The target is a winged helix-turn-helix transcriptional regulator.

Target sequence: MAADSRGKVDGPGLVELITQLSKAFSRRSTEELLGIRLKEFLVLSYLQDHPGTSQQELGDAMLLEPNAVVLLLNELESNGYSVRRRDAEDRRRHVVGITPAGQEAVARAEKAREAVEDEVLAHLTAEDRQTLRRILLRALEGQARTPAATSPLAAADSAPPSGRQPR

Starting minibinder sequence: SHARDIAFYQYVLILMYQELDAVRAALKKDPNNPKLLADEAKIKEKIRILVDLLVDHMEKGGLSQEEINATRAIGANRTAN

The predicted pose of the binder on its target:
Amino acid sequence: MAADSRGKVDGPGLVELITQLSKAFSRRSTEELLGIRLKEFLVLSYLQDHPGTSQQELGDAMLLEPNAVVLLLNELESNGYSVRRRDAEDRRRHVVGITPAGQEAVARAEKAREAVEDEVLAHLTAEDRQTLRRILLRALEGQARTPAATSPLAAADSAPPSGRQPR
Amino acid sequence: SHARDIAFYQYVLILMYQELDAVRAALKKDPNNPKLLADEAKIKEKIRILVDLLVDHMEKGGLSQEEINATRAIGANRTAN
Repeated sequence: MAADSRGKVDGPGLVELITQLSKAFSRRSTEELLGIRLKEFLVLSYLQDHPGTSQQELGDAMLLEPNAVVLLLNELESNGYSVRRRDAEDRRRHVVGITPAGQEAVARAEKAREAVEDEVLAHLTAEDRQTLRRILLRALEGQARTPAATSPLAAADSAPPSGRQPR
Repeated sequence: SHARDIAFYQYVLILMYQELDAVRAALKKDPNNPKLLADEAKIKEKIRILVDLLVDHMEKGGLSQEEINATRAIGANRTAN
């Protein structure tokens, strides 16, 4: 008699189910489908939300070295997604702006990411997805005390505690 | 606005975790390389800063303590080794 007697369930176990679901997301979340790289999406999204951002402020927000910011902005400008100009009040400061083409690129990438979730989770209602998210967070909270989680989107630990304590 | 800032920092953390993984893979091949060790330390510090920023936005945005705890746990686990 096994202490963990759930392994007798007909069909695949949770490890295999989660693995297959993760593979389904990975196959559909490619750069070709999304149309831009993650760093490009982040820069353009930031510029949309923070008009008037300087090149230095962008680098600070993304924790990028100045050379990395320059290279990223050069690529975005070559694709027509952003522009740089001198600050009217401080000529040493460059202001970075998103273009209409850049705004459209962000919108396409956002829509593509939503479509990937809708396709992979097509048979789940919105309530099911909320429940799944809640269950996954709970499972990952238990992980916080021992092994590392693989997904950076999932969980946090602030509790050290010594947290052997009930609340 | 808090929701967009939260999403932004979550994605920046993804980038940092990817960079940490790459440096650690290189360290497996060259474990005493001082440049790689310095790079790993720098990325770990950036992750700590980002986690604090993200948690601050999550608290102000009213996210649950469960989500906040999970966010810190992932950061601690990823930077531990």

All structures and binding outcomes described here come from computation, and none has been measured.

The first step makes Ile68→Phe + Ala73→Trp in helix 3 of the binder. Ile68 has no lasting contact with the target, while Ala73 rests against target Ala144. The pair is predicted to impair binding, so the starting design remains the current lead. The variant cannot be placed reliably on the target. Tryptophan may be too bulky where two alanines meet, although neither mutation is tested alone.

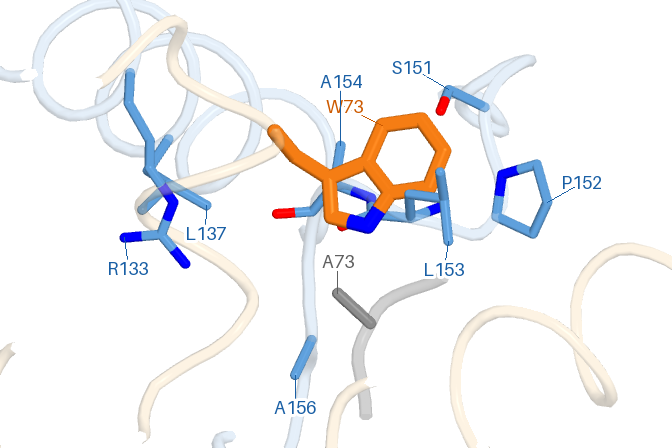
Ala73→Trp is overlaid on the earlier pose near target Arg133, Leu137 and Leu153, with the old side chain gray, the new one orange and target residues blue. The close-ups each come from a single predicted structure, whose polar contacts are dashed; only those that persist from model to model count as bonds in the text.

Glu67→Gln + Asn77→Asp also alters helix 3. Glu67 forms a salt bridge with target Arg133, and Asn77 only grazes the target around Gln143 and Ala144. This variant is expected to be a much weaker binder and is set aside. Its binding geometry is uncertain. Losing the charge that pairs with Arg133 is a plausible cause, but the new aspartate may contribute.

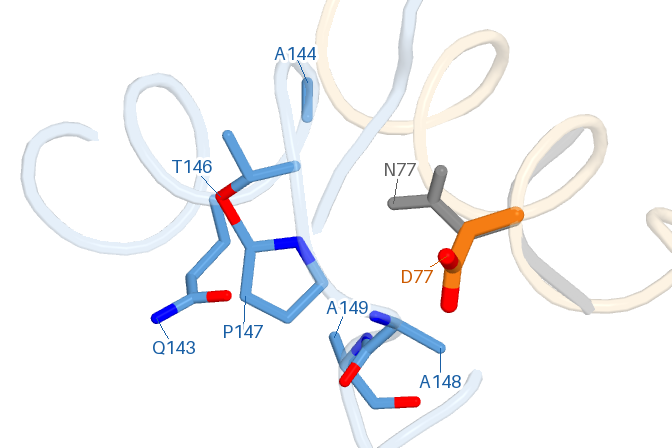
Asn77→Asp is superimposed on the earlier pose beside target Gln143, Ala144 and Thr146.

The next step combines Tyr17→Ile + Lys46→Leu. Tyr17, in helix 1, makes no regular target contact. Lys46, in helix 2, lies against the target's loop residue Leu63 and hydrogen-bonds to its backbone. Together the mutations are predicted to impair binding severely, and both are dropped. No dependable pose emerges. A leucine side chain cannot donate that hydrogen bond, which makes position 46 the likelier source of the loss.

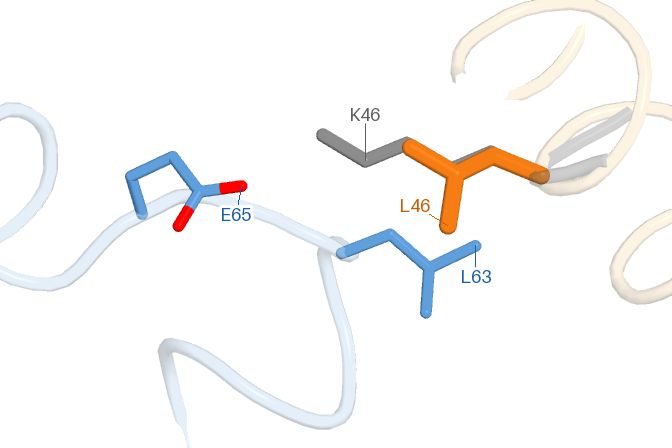
Lys46→Leu is laid onto the earlier pose with target Leu63 and Glu65.

Ala70→Asp changes a helix 3 residue that just brushes target Leu137. A weaker binder is expected, so alanine stays. The modelled complex is ill defined, but a carboxylate beside leucine would probably shed water without gaining a polar partner.

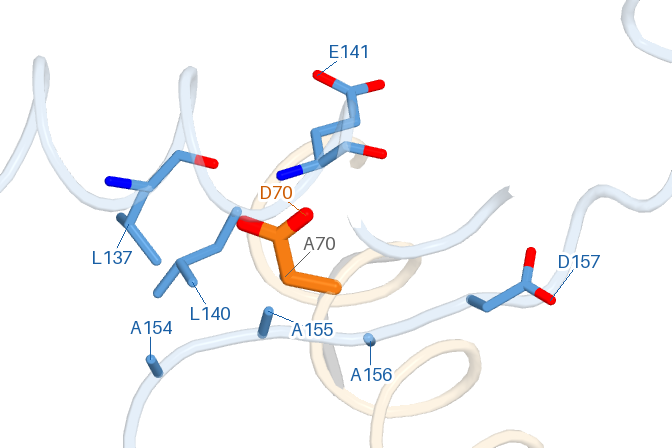
Ala70→Asp appears on the earlier pose near target Leu137, Leu140 and Glu141.

In helix 1, Phe8→Leu replaces a ring nestled among target Leu42, Tyr46, Ala61 and Met62. The mutation is predicted to impair binding greatly and is not kept. The variant has no trustworthy placement. Leucine preserves hydrophobic character, so this patch seems to need the size or flat surface of an aromatic ring as well.

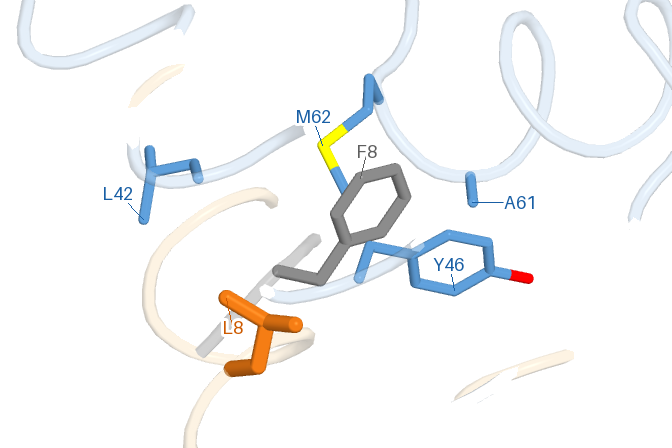
Phe8→Leu is shown with target Leu42, Tyr46, Ala61 and Met62.

One helical turn earlier, Arg4→Asp reverses the charge of a residue that leans on target Asp49 and forms a salt bridge with it. The result is expected to be a far weaker binder, leaving the current lead unchanged. New contacts cannot be assigned with confidence, but an attraction to Asp49 has presumably become a repulsion.

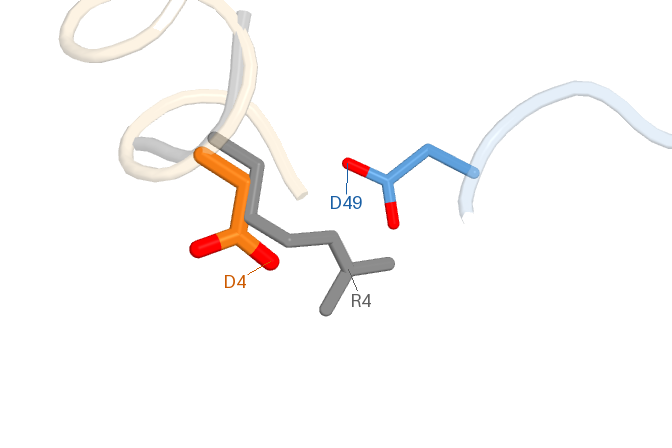
Arg4→Asp is overlaid on the earlier pose next to target Asp49.

Leu53→Arg acts on helix 2, where the leucine has no consistent partner on the target. It is predicted to improve binding greatly, and the variant becomes the current lead. The binder shifts, and Arg53 hydrogen-bonds to the backbone of target Asp60. The long side chain, tipped with hydrogen-bond donors, probably supplies an anchor that leucine cannot.

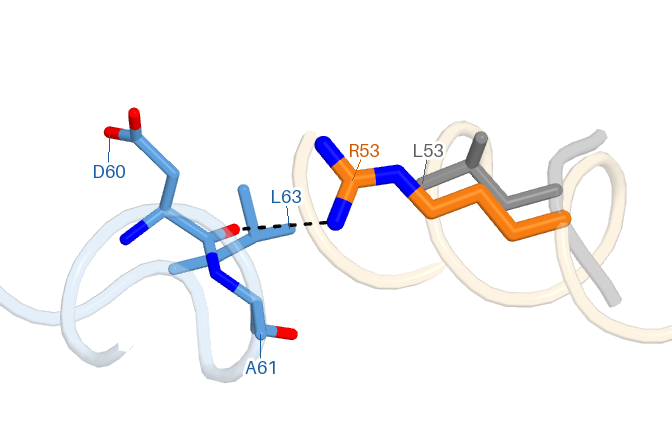
Leu53→Arg is shown with target Asp60, Ala61 and Leu63.

With Arg53 in place, the next step makes Arg4→Tyr + Tyr9→Leu in helix 1. Arg4 pairs with target Asp49, while Tyr9 only skims target Ala61. A much weaker binder is expected, and neither mutation is retained. The pose is unresolved. Loss of the salt bridge would fit the aspartate result at position 4, though an effect of Leu9 cannot be excluded.

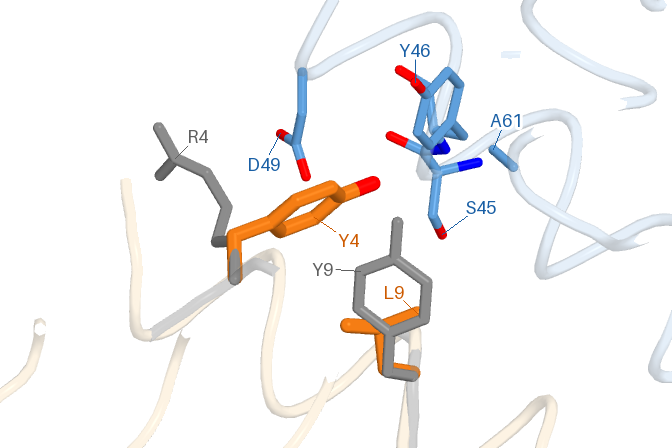
Arg4→Tyr + Tyr9→Leu is superimposed on the earlier pose with target Ser45, Tyr46, Asp49 and Ala61.

Arg72→Phe replaces a helix 3 residue that does not steadily engage the target. The change is predicted to impair binding, so arginine remains. Phe72 finds no partner either, but the binder moves: its Tyr11 loses packing against target Arg113, and its Asn69 and Ala73 against target Glu141. The cost therefore appears to be indirect.

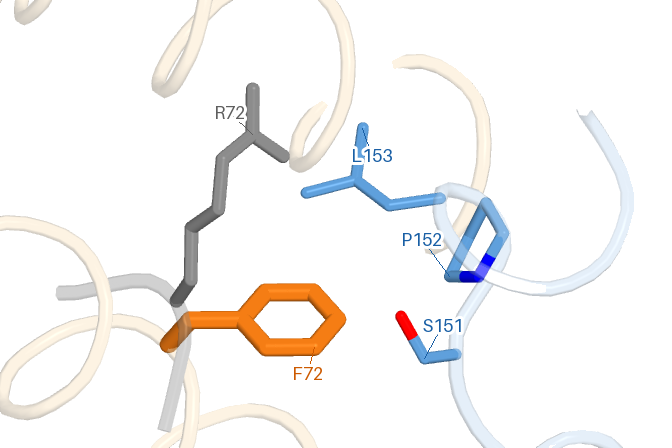
Arg72→Phe is drawn with target Ser151, Pro152 and Leu153.

Also in helix 3, Glu66→Tyr exchanges a residue that touches target Leu137 and sits near the like charge of target Glu141. Predicted binding is essentially unchanged, and the current lead keeps glutamate. In a shifted pose, Tyr66 hydrogen-bonds to the backbone of target Arg134 and Arg138 and lies against Leu137, Arg138 and Glu141. These added contacts bring no evident advantage.

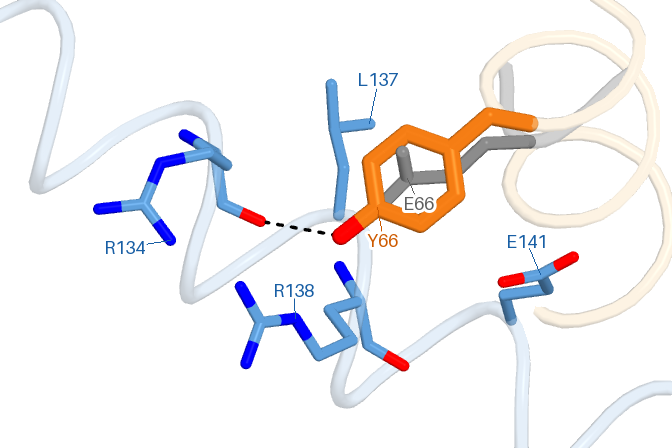
Glu66→Tyr is shown among target Arg134, Leu137, Arg138 and Glu141.

Arg4→Ile puts a branched hydrocarbon in place of the salt-bridge partner of target Asp49. This is predicted to impair binding sharply and is discarded. Ile4 still touches Asp49, but without charge pairing. The binder also shifts, losing the packing of Tyr11, Ala73 and Ile74 against target Arg113, Glu141 and Leu140, respectively. Taken together, the variants at position 4 suggest that the positive charge matters.

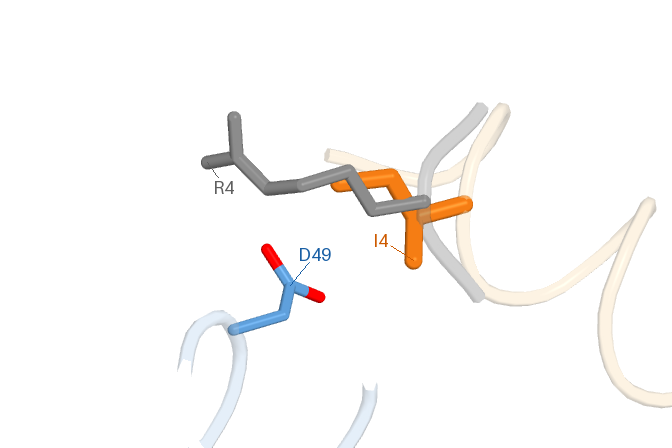
Arg4→Ile is shown beside target Asp49.

Lys46→Val shortens the helix 2 side chain that meets target Leu63 and bonds to its backbone. The variant is expected to be a much weaker binder, so lysine is kept. No reliable arrangement is found. Like leucine before it, valine lacks lysine's reach and amino group, suggesting that hydrophobic contact alone is insufficient here.

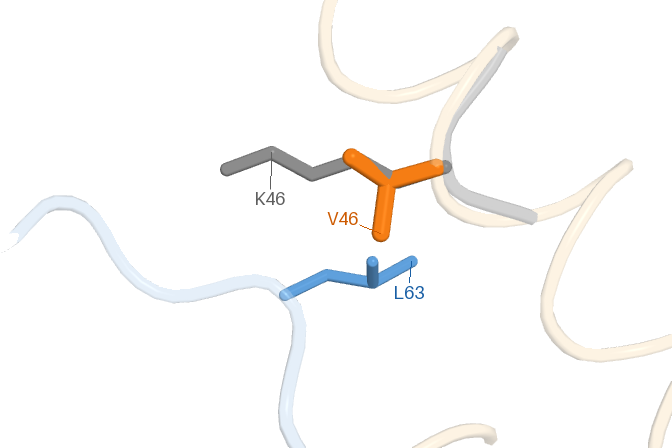
Lys46→Val is laid onto the earlier pose beside target Leu63.

Asp5→Ser alters a helix 1 residue that hydrogen-bonds to target His50. Binding is predicted to stay about the same, and the current lead stands. Ser5 makes no persistent target contact, so the bond to His50 probably contributes little.

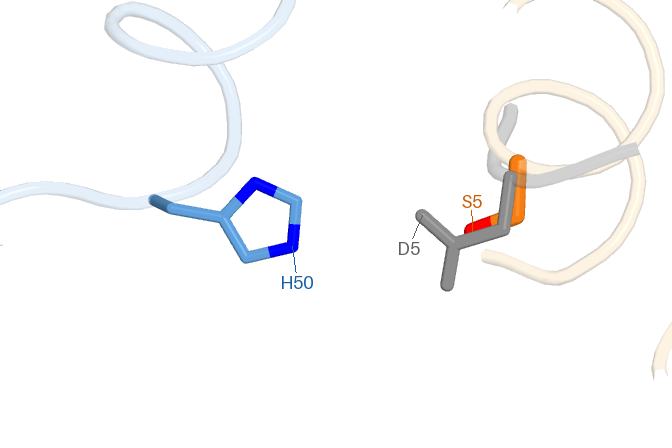
Asp5→Ser is drawn with target His50.

Ile6→Ala + Leu54→Ala trims hydrophobic side chains in helices 1 and 2, neither in sustained contact with the target. The variant is expected to be a stronger binder and takes over as the current lead. The pose changes, yet neither alanine engages the target. The contacts do not explain the gain, and it cannot be assigned to either mutation.

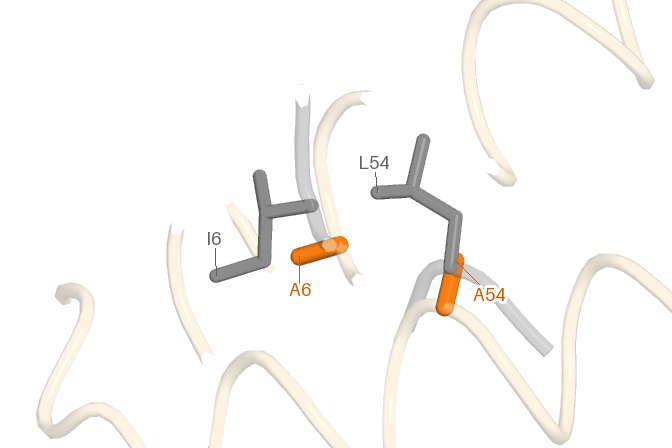
Ile6→Ala + Leu54→Ala is shown with no target residue near enough to draw.

On that background, Tyr11→Gly removes a helix 1 side chain that rests on target Leu42 and hydrogen-bonds to target Arg113. The mutation is predicted to improve binding and joins the current lead. Gly11 makes only glancing contact with target Leu38 and Leu42, and the binder settles differently. Glycine usually destabilizes helices, but removing the ring may let the surrounding surface fit better.

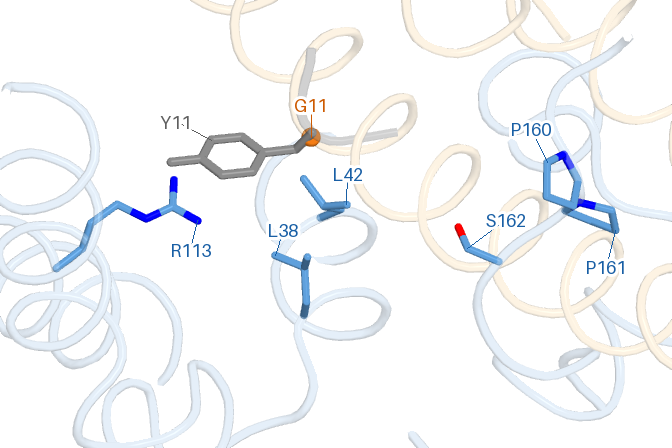
Tyr11→Gly is shown with target Leu38, Leu42 and Arg113.

Farther along helix 1, Leu20→Tyr changes a residue with no stable target contact. The prediction is for little change in binding, and leucine is retained. Although the pose shifts, Tyr20 also stays out of the interface, which probably accounts for the tolerance.

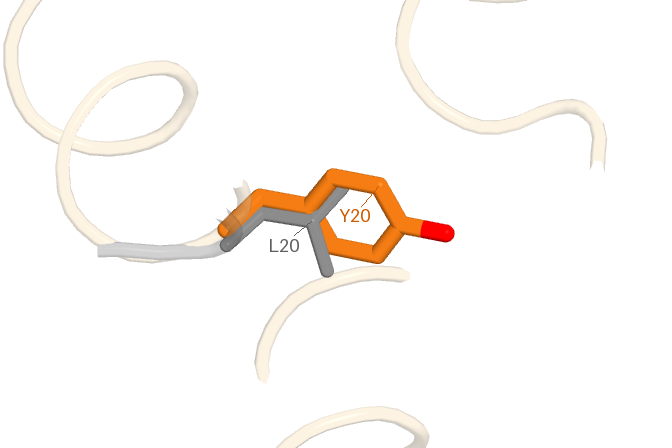
Leu20→Tyr is shown without target residues, as none lies close enough.

The best design overall carries Ile6→Ala + Tyr11→Gly + Leu53→Arg + Leu54→Ala. It is expected to be a far stronger binder than the starting design, and its interface is modelled with confidence.

Final sequence: SHARDAAFYQGVLILMYQELDAVRAALKKDPNNPKLLADEAKIKEKIRILVDRAVDHMEKGGLSQEEINATRAIGANRTAN

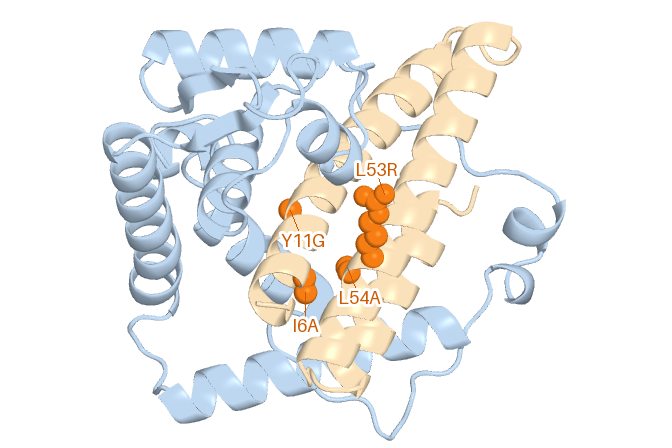
The final complex has the target in pale blue and the binder in pale orange, with side chains that differ from the start as orange spheres.

Against this target, the predictions favor a hydrophobic center flanked by polar anchors. Helix 1 needs a large aromatic side chain, Phe8, on the target patch of Leu42, Tyr46, Ala61 and Met62, with binder Val12 and Leu15 packing alongside. It also needs positive Arg4, which pairs with target Asp49 and, in the final model, Glu110. On helix 2, the long hydrogen-bond donors Lys46 and Arg53 suit the target backbone at Asp60, Ala61 and Leu63.

Helix 3 appears to prefer acidic Glu67 opposite target Arg133, and small nonpolar residues at 70 and 73 against target Leu137 and Ala144, though the evidence for 67 and 73 comes from paired mutations. The predictions also favor glycine at binder position 11 and alanines at 6 and 54 taken together. They disfavor removing the charge at 4 or 46, replacing Phe8 with leucine, placing aspartate at 70, and exchanging Arg72 for phenylalanine, even though that arginine has no steady hold on the target.